Target: an RNA-binding protein from Actinomycetota, possibly a single domain of it: MTRRRAPRPAAEAFRVARDRVAPKTGLAAVQAAWSEALGERLAAVAKPVSERAGTLTVECVDGVWAQELDLMQEQLLGRLREELGERAPQALKFRVGRGA

Starting nanobody, numbered sequentially along the chain: QVKLQESGGGLVQPGGSLRLSCASSVPISDFAGMGWYRQAPGKQRELVAGITSSGGTRYADSVKGRFTISRDDAKNTVFLQMNSLTTEDTAVYYCNAKRLTRRETYSYWGQGTQVTVSS

All structures and binding changes here are predicted by a computational model, not measured.

## Round 1

Q: What do S54L in CDR2 and L100M in CDR3 do to the starting nanobody?

A: Predicted affinity increases, and the pair becomes the template, the best design so far. The starting nanobody has no reliable docking position, but now Met100 lies against the target's helical Met72, Gln75, Leu76 and Arg79. Leu54 makes no lasting contact. Flexible, nonpolar methionine plausibly suits this patch, though neither mutation is tested alone.

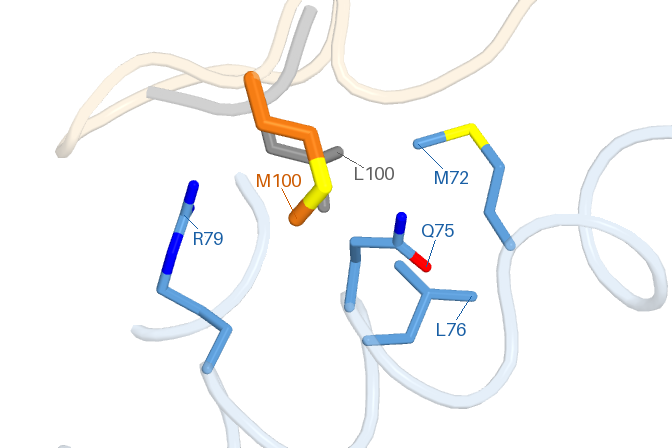
L100M beside target Met72, Gln75, Leu76 and Arg79, with the old side chain gray, the new one orange and target residues blue. Each close-up shows one of several predicted models, with close polar atoms joined by dashes; the description keeps to bonds found in a majority of the models.

## Round 2

Q: How does the template respond to S53R in CDR2 and T105N in CDR3?

A: Predicted affinity decreases sharply. Ser53 only grazes target Gln75, while Thr105 hydrogen-bonds to the target's Leu38 backbone and rests on its Leu42. The variant cannot be placed reliably. Losing threonine's methyl group or adding arginine's bulk could be responsible.

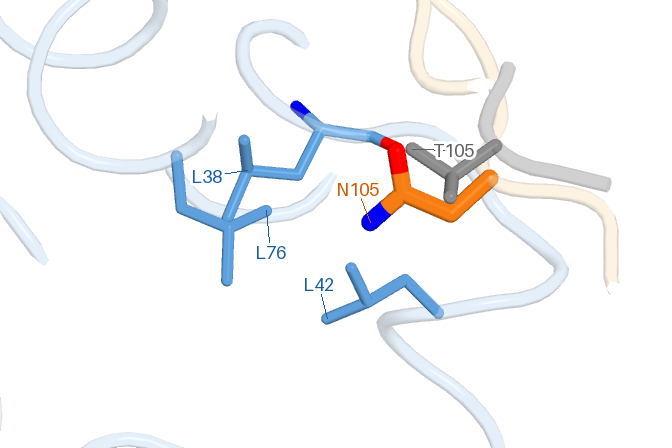
T105N overlaid on the template's pose, near target Leu38, Leu42 and Leu76.

## Round 3

Q: What about T101V and R102M, neighbors in CDR3?

A: They decrease predicted affinity. In the template, Thr101 forms a backbone hydrogen bond to target Arg79, which Arg102 just brushes. With both side chains nonpolar, the binding position becomes uncertain, perhaps because this stretch prefers polar groups.

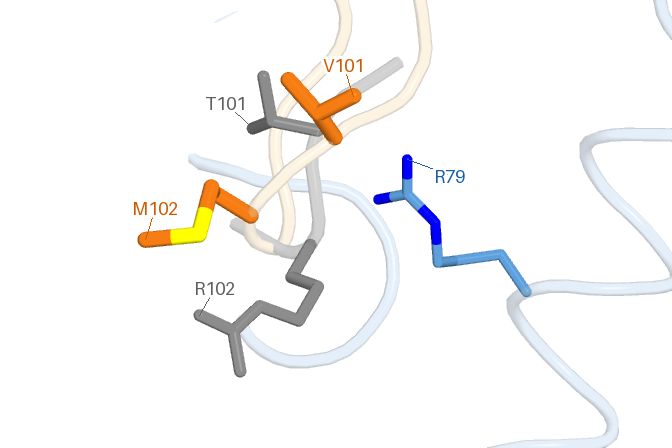
T101V and R102M beside target Arg79.

## Round 4

Q: What follows from G50V in CDR2 with R103S in CDR3?

A: A large decrease in predicted affinity, with no dependable bound structure. Gly50 sits at the edge of target Leu71, and Arg103 skims the target's Leu38, Gly39 and Arg79. Such light contacts explain little, though valine may not fit where glycine does.

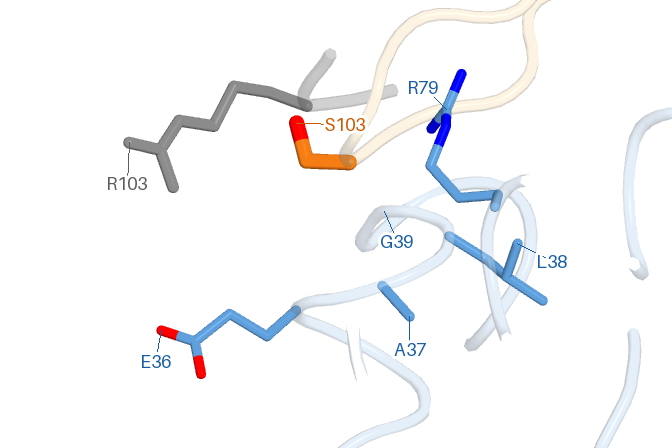
R103S overlaid on the template's pose, near target Glu36, Leu38, Gly39 and Arg79.

## Round 5

Q: What does E104F in CDR3 do alone?

A: Predicted affinity decreases steeply. Glu104 lies against target Gly39 and Arg41 and hydrogen-bonds to the backbone of target Glu40 and Arg41. Phenylalanine's ring cannot accept such bonds, which may be why the model no longer settles on a complex.

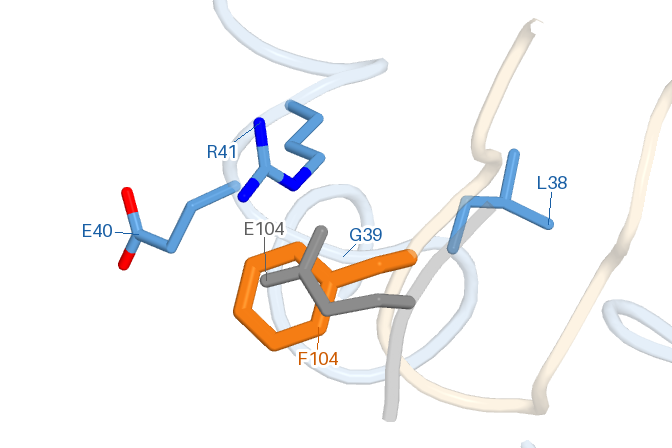
E104F overlaid on the template's pose, beside target Leu38, Gly39, Glu40 and Arg41.

## Round 6

Q: How does A32Q in CDR1 fare?

A: It increases predicted affinity greatly and joins the template. Like Ala32, Gln32 presses against target Gln75 and forms a backbone hydrogen bond to it. The longer side chain may cover more of the helix, but the unchanged contacts do not explain the gain.

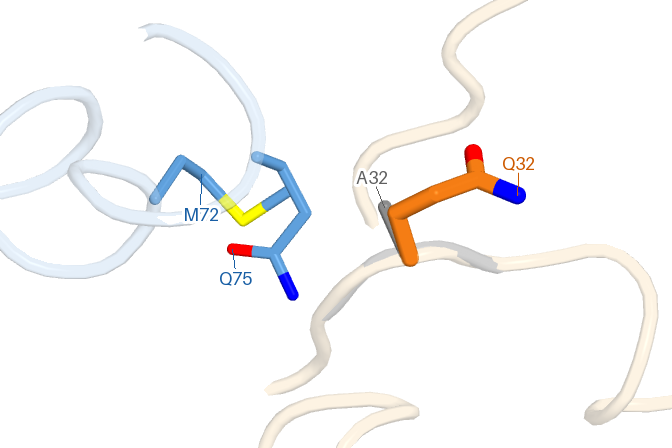
A32Q beside target Met72 and Gln75.

## Round 7

Q: What happens with G33T, next along CDR1?

A: Predicted affinity decreases. Gly33 hardly reaches target Met72, whereas Thr33 packs against both Leu71 and Met72. Binder Arg45 gains contact with target Val64, and binder Glu104 a salt bridge to target Arg41. However, binder Thr52 and Ser107 lose their packing on target Leu71 and Trp65, respectively. The added bulk seems to shift the interface at a net cost.

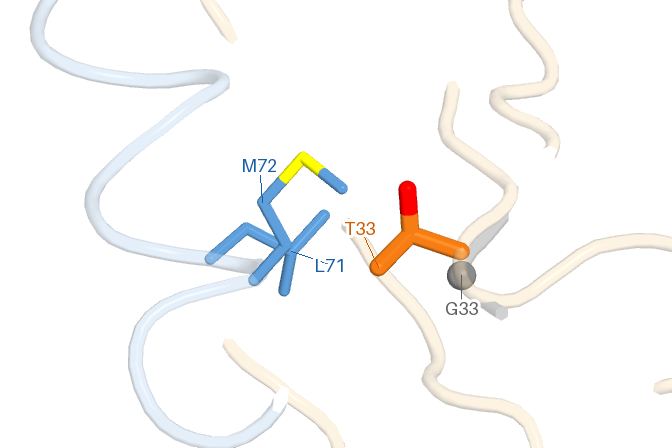
G33T beside target Leu71 and Met72.

## Round 8

Q: What is the effect of T52S in CDR2?

A: A large decrease in predicted affinity. Thr52 rests on target Leu71, and the serine variant has no convincing docking position. Serine keeps the hydroxyl but lacks the methyl, suggesting that this small nonpolar group matters.

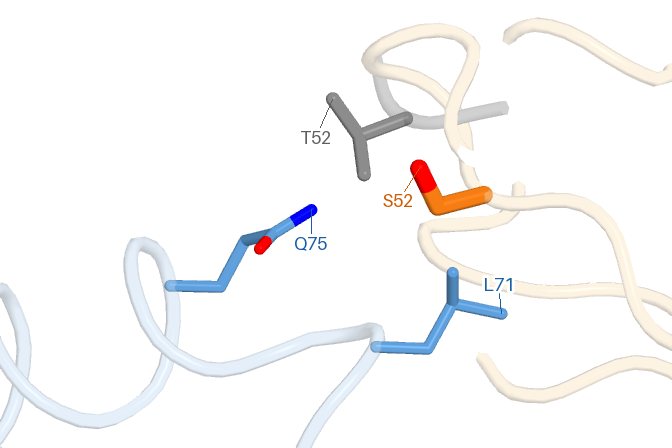
T52S near target Leu71 and Gln75.

## Round 9

Q: How do L54F in CDR2 and S107E in CDR3 compare with the template?

A: Predicted affinity decreases heavily, and the binding position is unresolved. In the current template, Leu54 lies on target Glu74 and Gln75, while Ser107 meets target Trp65 and hydrogen-bonds to target Glu68. A glutamate could repel Glu68, although the bulkier phenylalanine may also contribute.

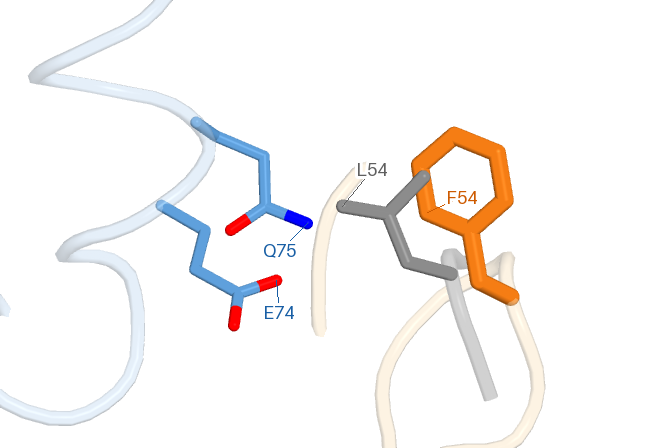
L54F overlaid on the template's pose, beside target Glu74 and Gln75.

## Round 10

Q: What comes of G50N and L54I, both in CDR2?

A: Predicted affinity decreases sharply, leaving no reliable complex. Asparagine adds bulk where Gly50 grazes target Leu71, and isoleucine reshapes the side chain lying on target Glu74 and Gln75. Crowding at position 50 would also fit round 4, but neither round isolates it.

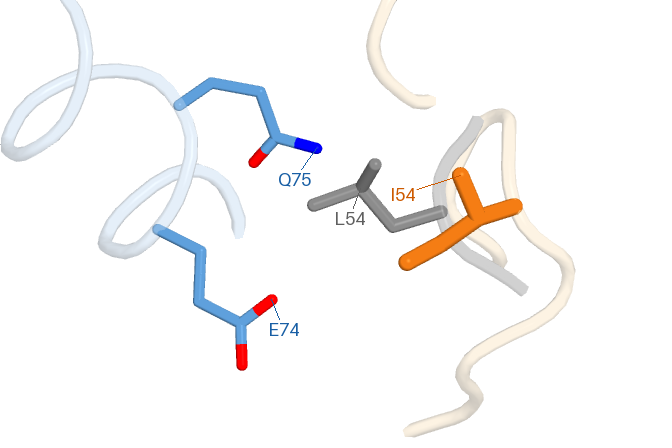
L54I overlaid on the template's pose, beside target Glu74 and Gln75.

## Round 11

Q: What does R103F in CDR3 do by itself?

A: It greatly decreases predicted affinity. Arg103 brushes target Glu36, Leu38, Gly39 and Arg79, while Phe103 skims only Gly39 and Glu40. Binder Ser53 and Lys98 gain contacts with target Gln75 and Trp65. But binder Arg58 loses its hydrogen bond to the target's Asp70 backbone, binder Trp109 leaves target Glu68, and binder Glu104 nears the like-charged target Glu40. The cost may come from this wider rearrangement.

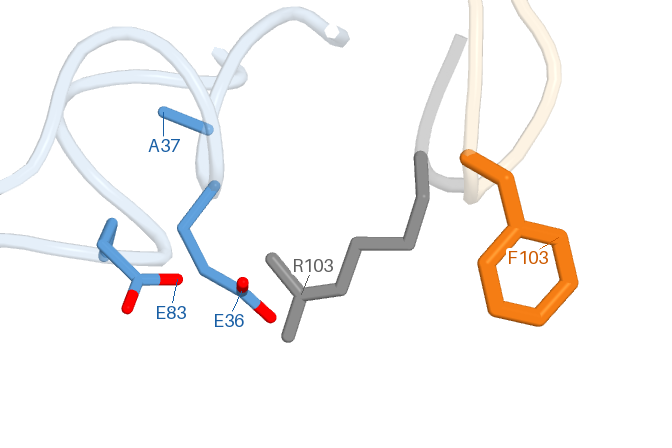
R103F near target Glu36, Ala37 and Glu83.

## Round 12

Q: And T101A with R103Y, both in CDR3?

A: Again predicted affinity decreases steeply. Ala101 keeps the backbone hydrogen bond to target Arg79, and Tyr103 only grazes target Glu36, Gly39 and Glu40. Binder Ser53 and Lys98 gain the same contacts as in round 11, and Trp109 again leaves target Glu68. The resemblance points to the aromatic ring without proving it.

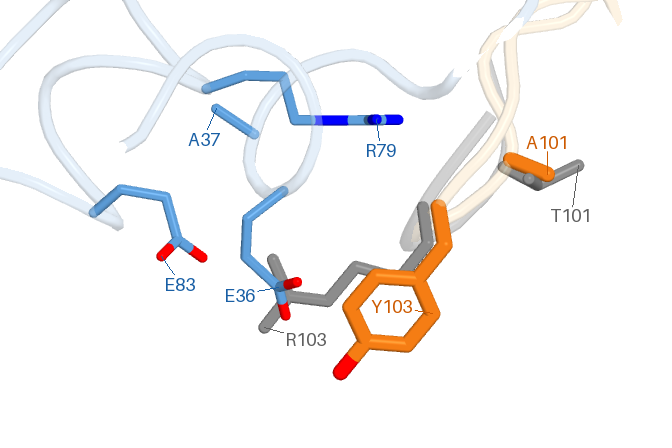
R103Y and T101A near target Glu36, Ala37, Arg79 and Glu83.

## Round 13

Q: What do the CDR3 mutations K98M and Y106L bring?

A: An increase in predicted affinity, so both enter the template. Met98 gives up lysine's salt bridge to target Glu68 but still packs on Glu68 and Met72. Leu106 rests on target Arg41, as tyrosine did. Binder Tyr37 and Asn96 gain hydrogen bonds to the backbone and the residue of target Glu68, respectively, and binder Gln32 reaches target Met72. These may outweigh the lost salt bridge, though the two mutations' shares are unknown.

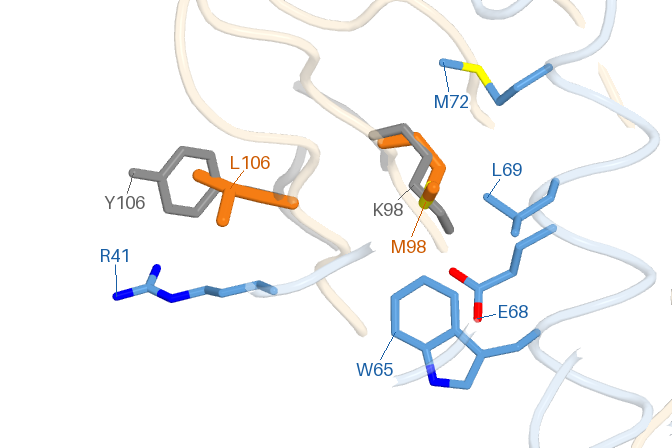
K98M and Y106L among target Arg41, Trp65, Glu68, Leu69 and Met72.

## Round 14

Q: How does R103F behave on this template?

A: Predicted affinity is essentially unchanged, and the template stays. Arg103 skims target Leu38, Gly39 and Glu40, and Phe103 skims the first two. Unlike in round 11, nothing shifts elsewhere, suggesting that this interface better absorbs the mutation.

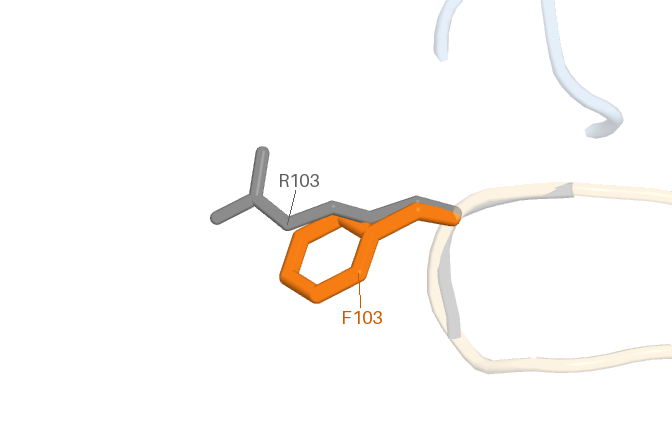
R103F, with no target residue close enough to be drawn.

## Round 15

Q: What if G33T in CDR1 accompanies R103F?

A: Predicted affinity stays about level, so neither is kept. Phe103 remains peripheral, and Thr33 again packs on target Leu71 and Met72, with binder Thr105 also reaching Met72. In exchange, binder Thr52 leaves target Leu71 and binder Leu54 leaves target Glu74 and Gln75. The gains and losses appear to cancel.

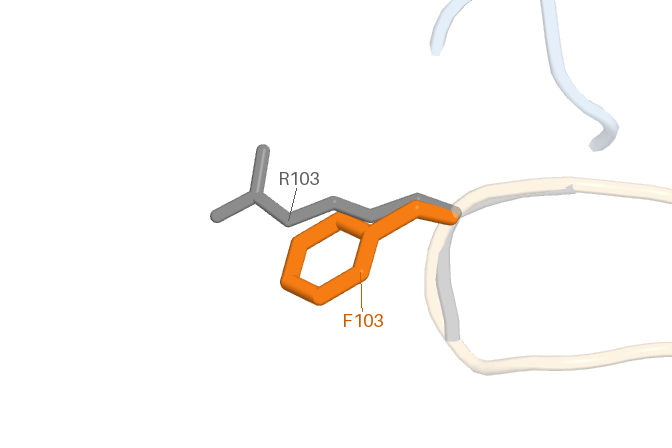
R103F in the double mutant, with no target residue near enough to show.

## Round 16

Q: What results from M34A in CDR1 with E104Y in CDR3?

A: Predicted affinity decreases. Ala34, like methionine, only brushes target Leu71. Tyr104 grazes target Leu38 and Gly39, losing glutamate's hydrogen bond to the target's Arg41 backbone. Binder Thr105 also loses its backbone-to-backbone bond with target Leu38, and binder Gln32 leaves target Met72. As in round 5, a ring seems a poor substitute for Glu104, though M34A may contribute.

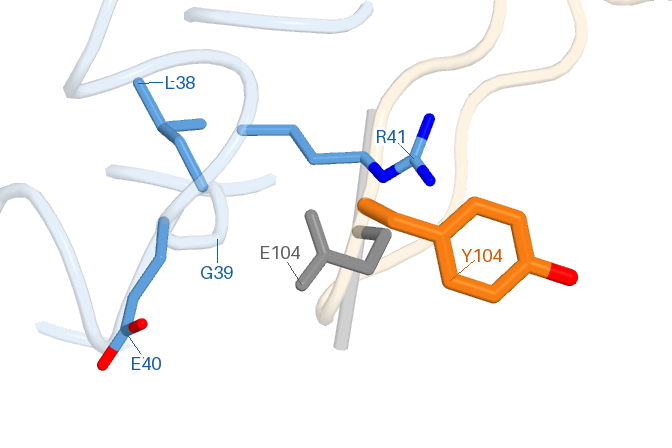
E104Y beside target Leu38, Gly39, Glu40 and Arg41.

## The best design

The round 13 design is best overall, carrying A32Q, S54L, K98M, L100M and Y106L. Its interface is confidently modelled, and its predicted affinity is far above the starting nanobody's.

Final sequence: QVKLQESGGGLVQPGGSLRLSCASSVPISDFQGMGWYRQAPGKQRELVAGITSLGGTRYADSVKGRFTISRDDAKNTVFLQMNSLTTEDTAVYYCNAMRMTRRETLSYWGQGTQVTVSS

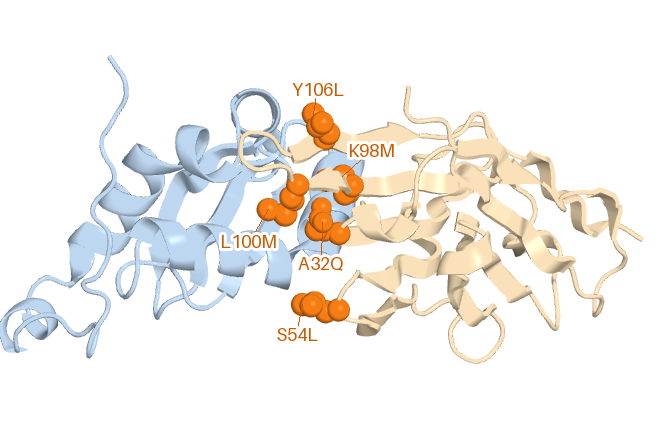
The final complex, with the target pale blue, the binder pale orange and side chains that differ from the start as orange spheres.

## What this target wants

The predictions favor covering the target's helical face from Val64 to Arg79. Binder Met98 and Met100 supply flexible nonpolar side chains around target Met72, Gln32 spans target Met72 and Gln75, Thr52 meets target Leu71, and Leu54 lies on target Glu74 and Gln75. Polar partners complete this face: binder Tyr37, Asn96 and Ser107 hydrogen-bond to target Glu68, and binder Arg58 forms a salt bridge with target Asp70.

At the target's Leu38 to Leu42 stretch, the predictions favor backbone hydrogen bonds through binder Glu104 and Thr105, with Leu106 against target Arg41.

They disfavor trimming Thr52 to serine and putting a ring at binder position 104. Side chains at position 50 and an acid at 107 are suspect, but appear only alongside other mutations. Threonine at 33 and phenylalanine at 103 are neutral at best, with predicted costs that depend on the rest of the binder.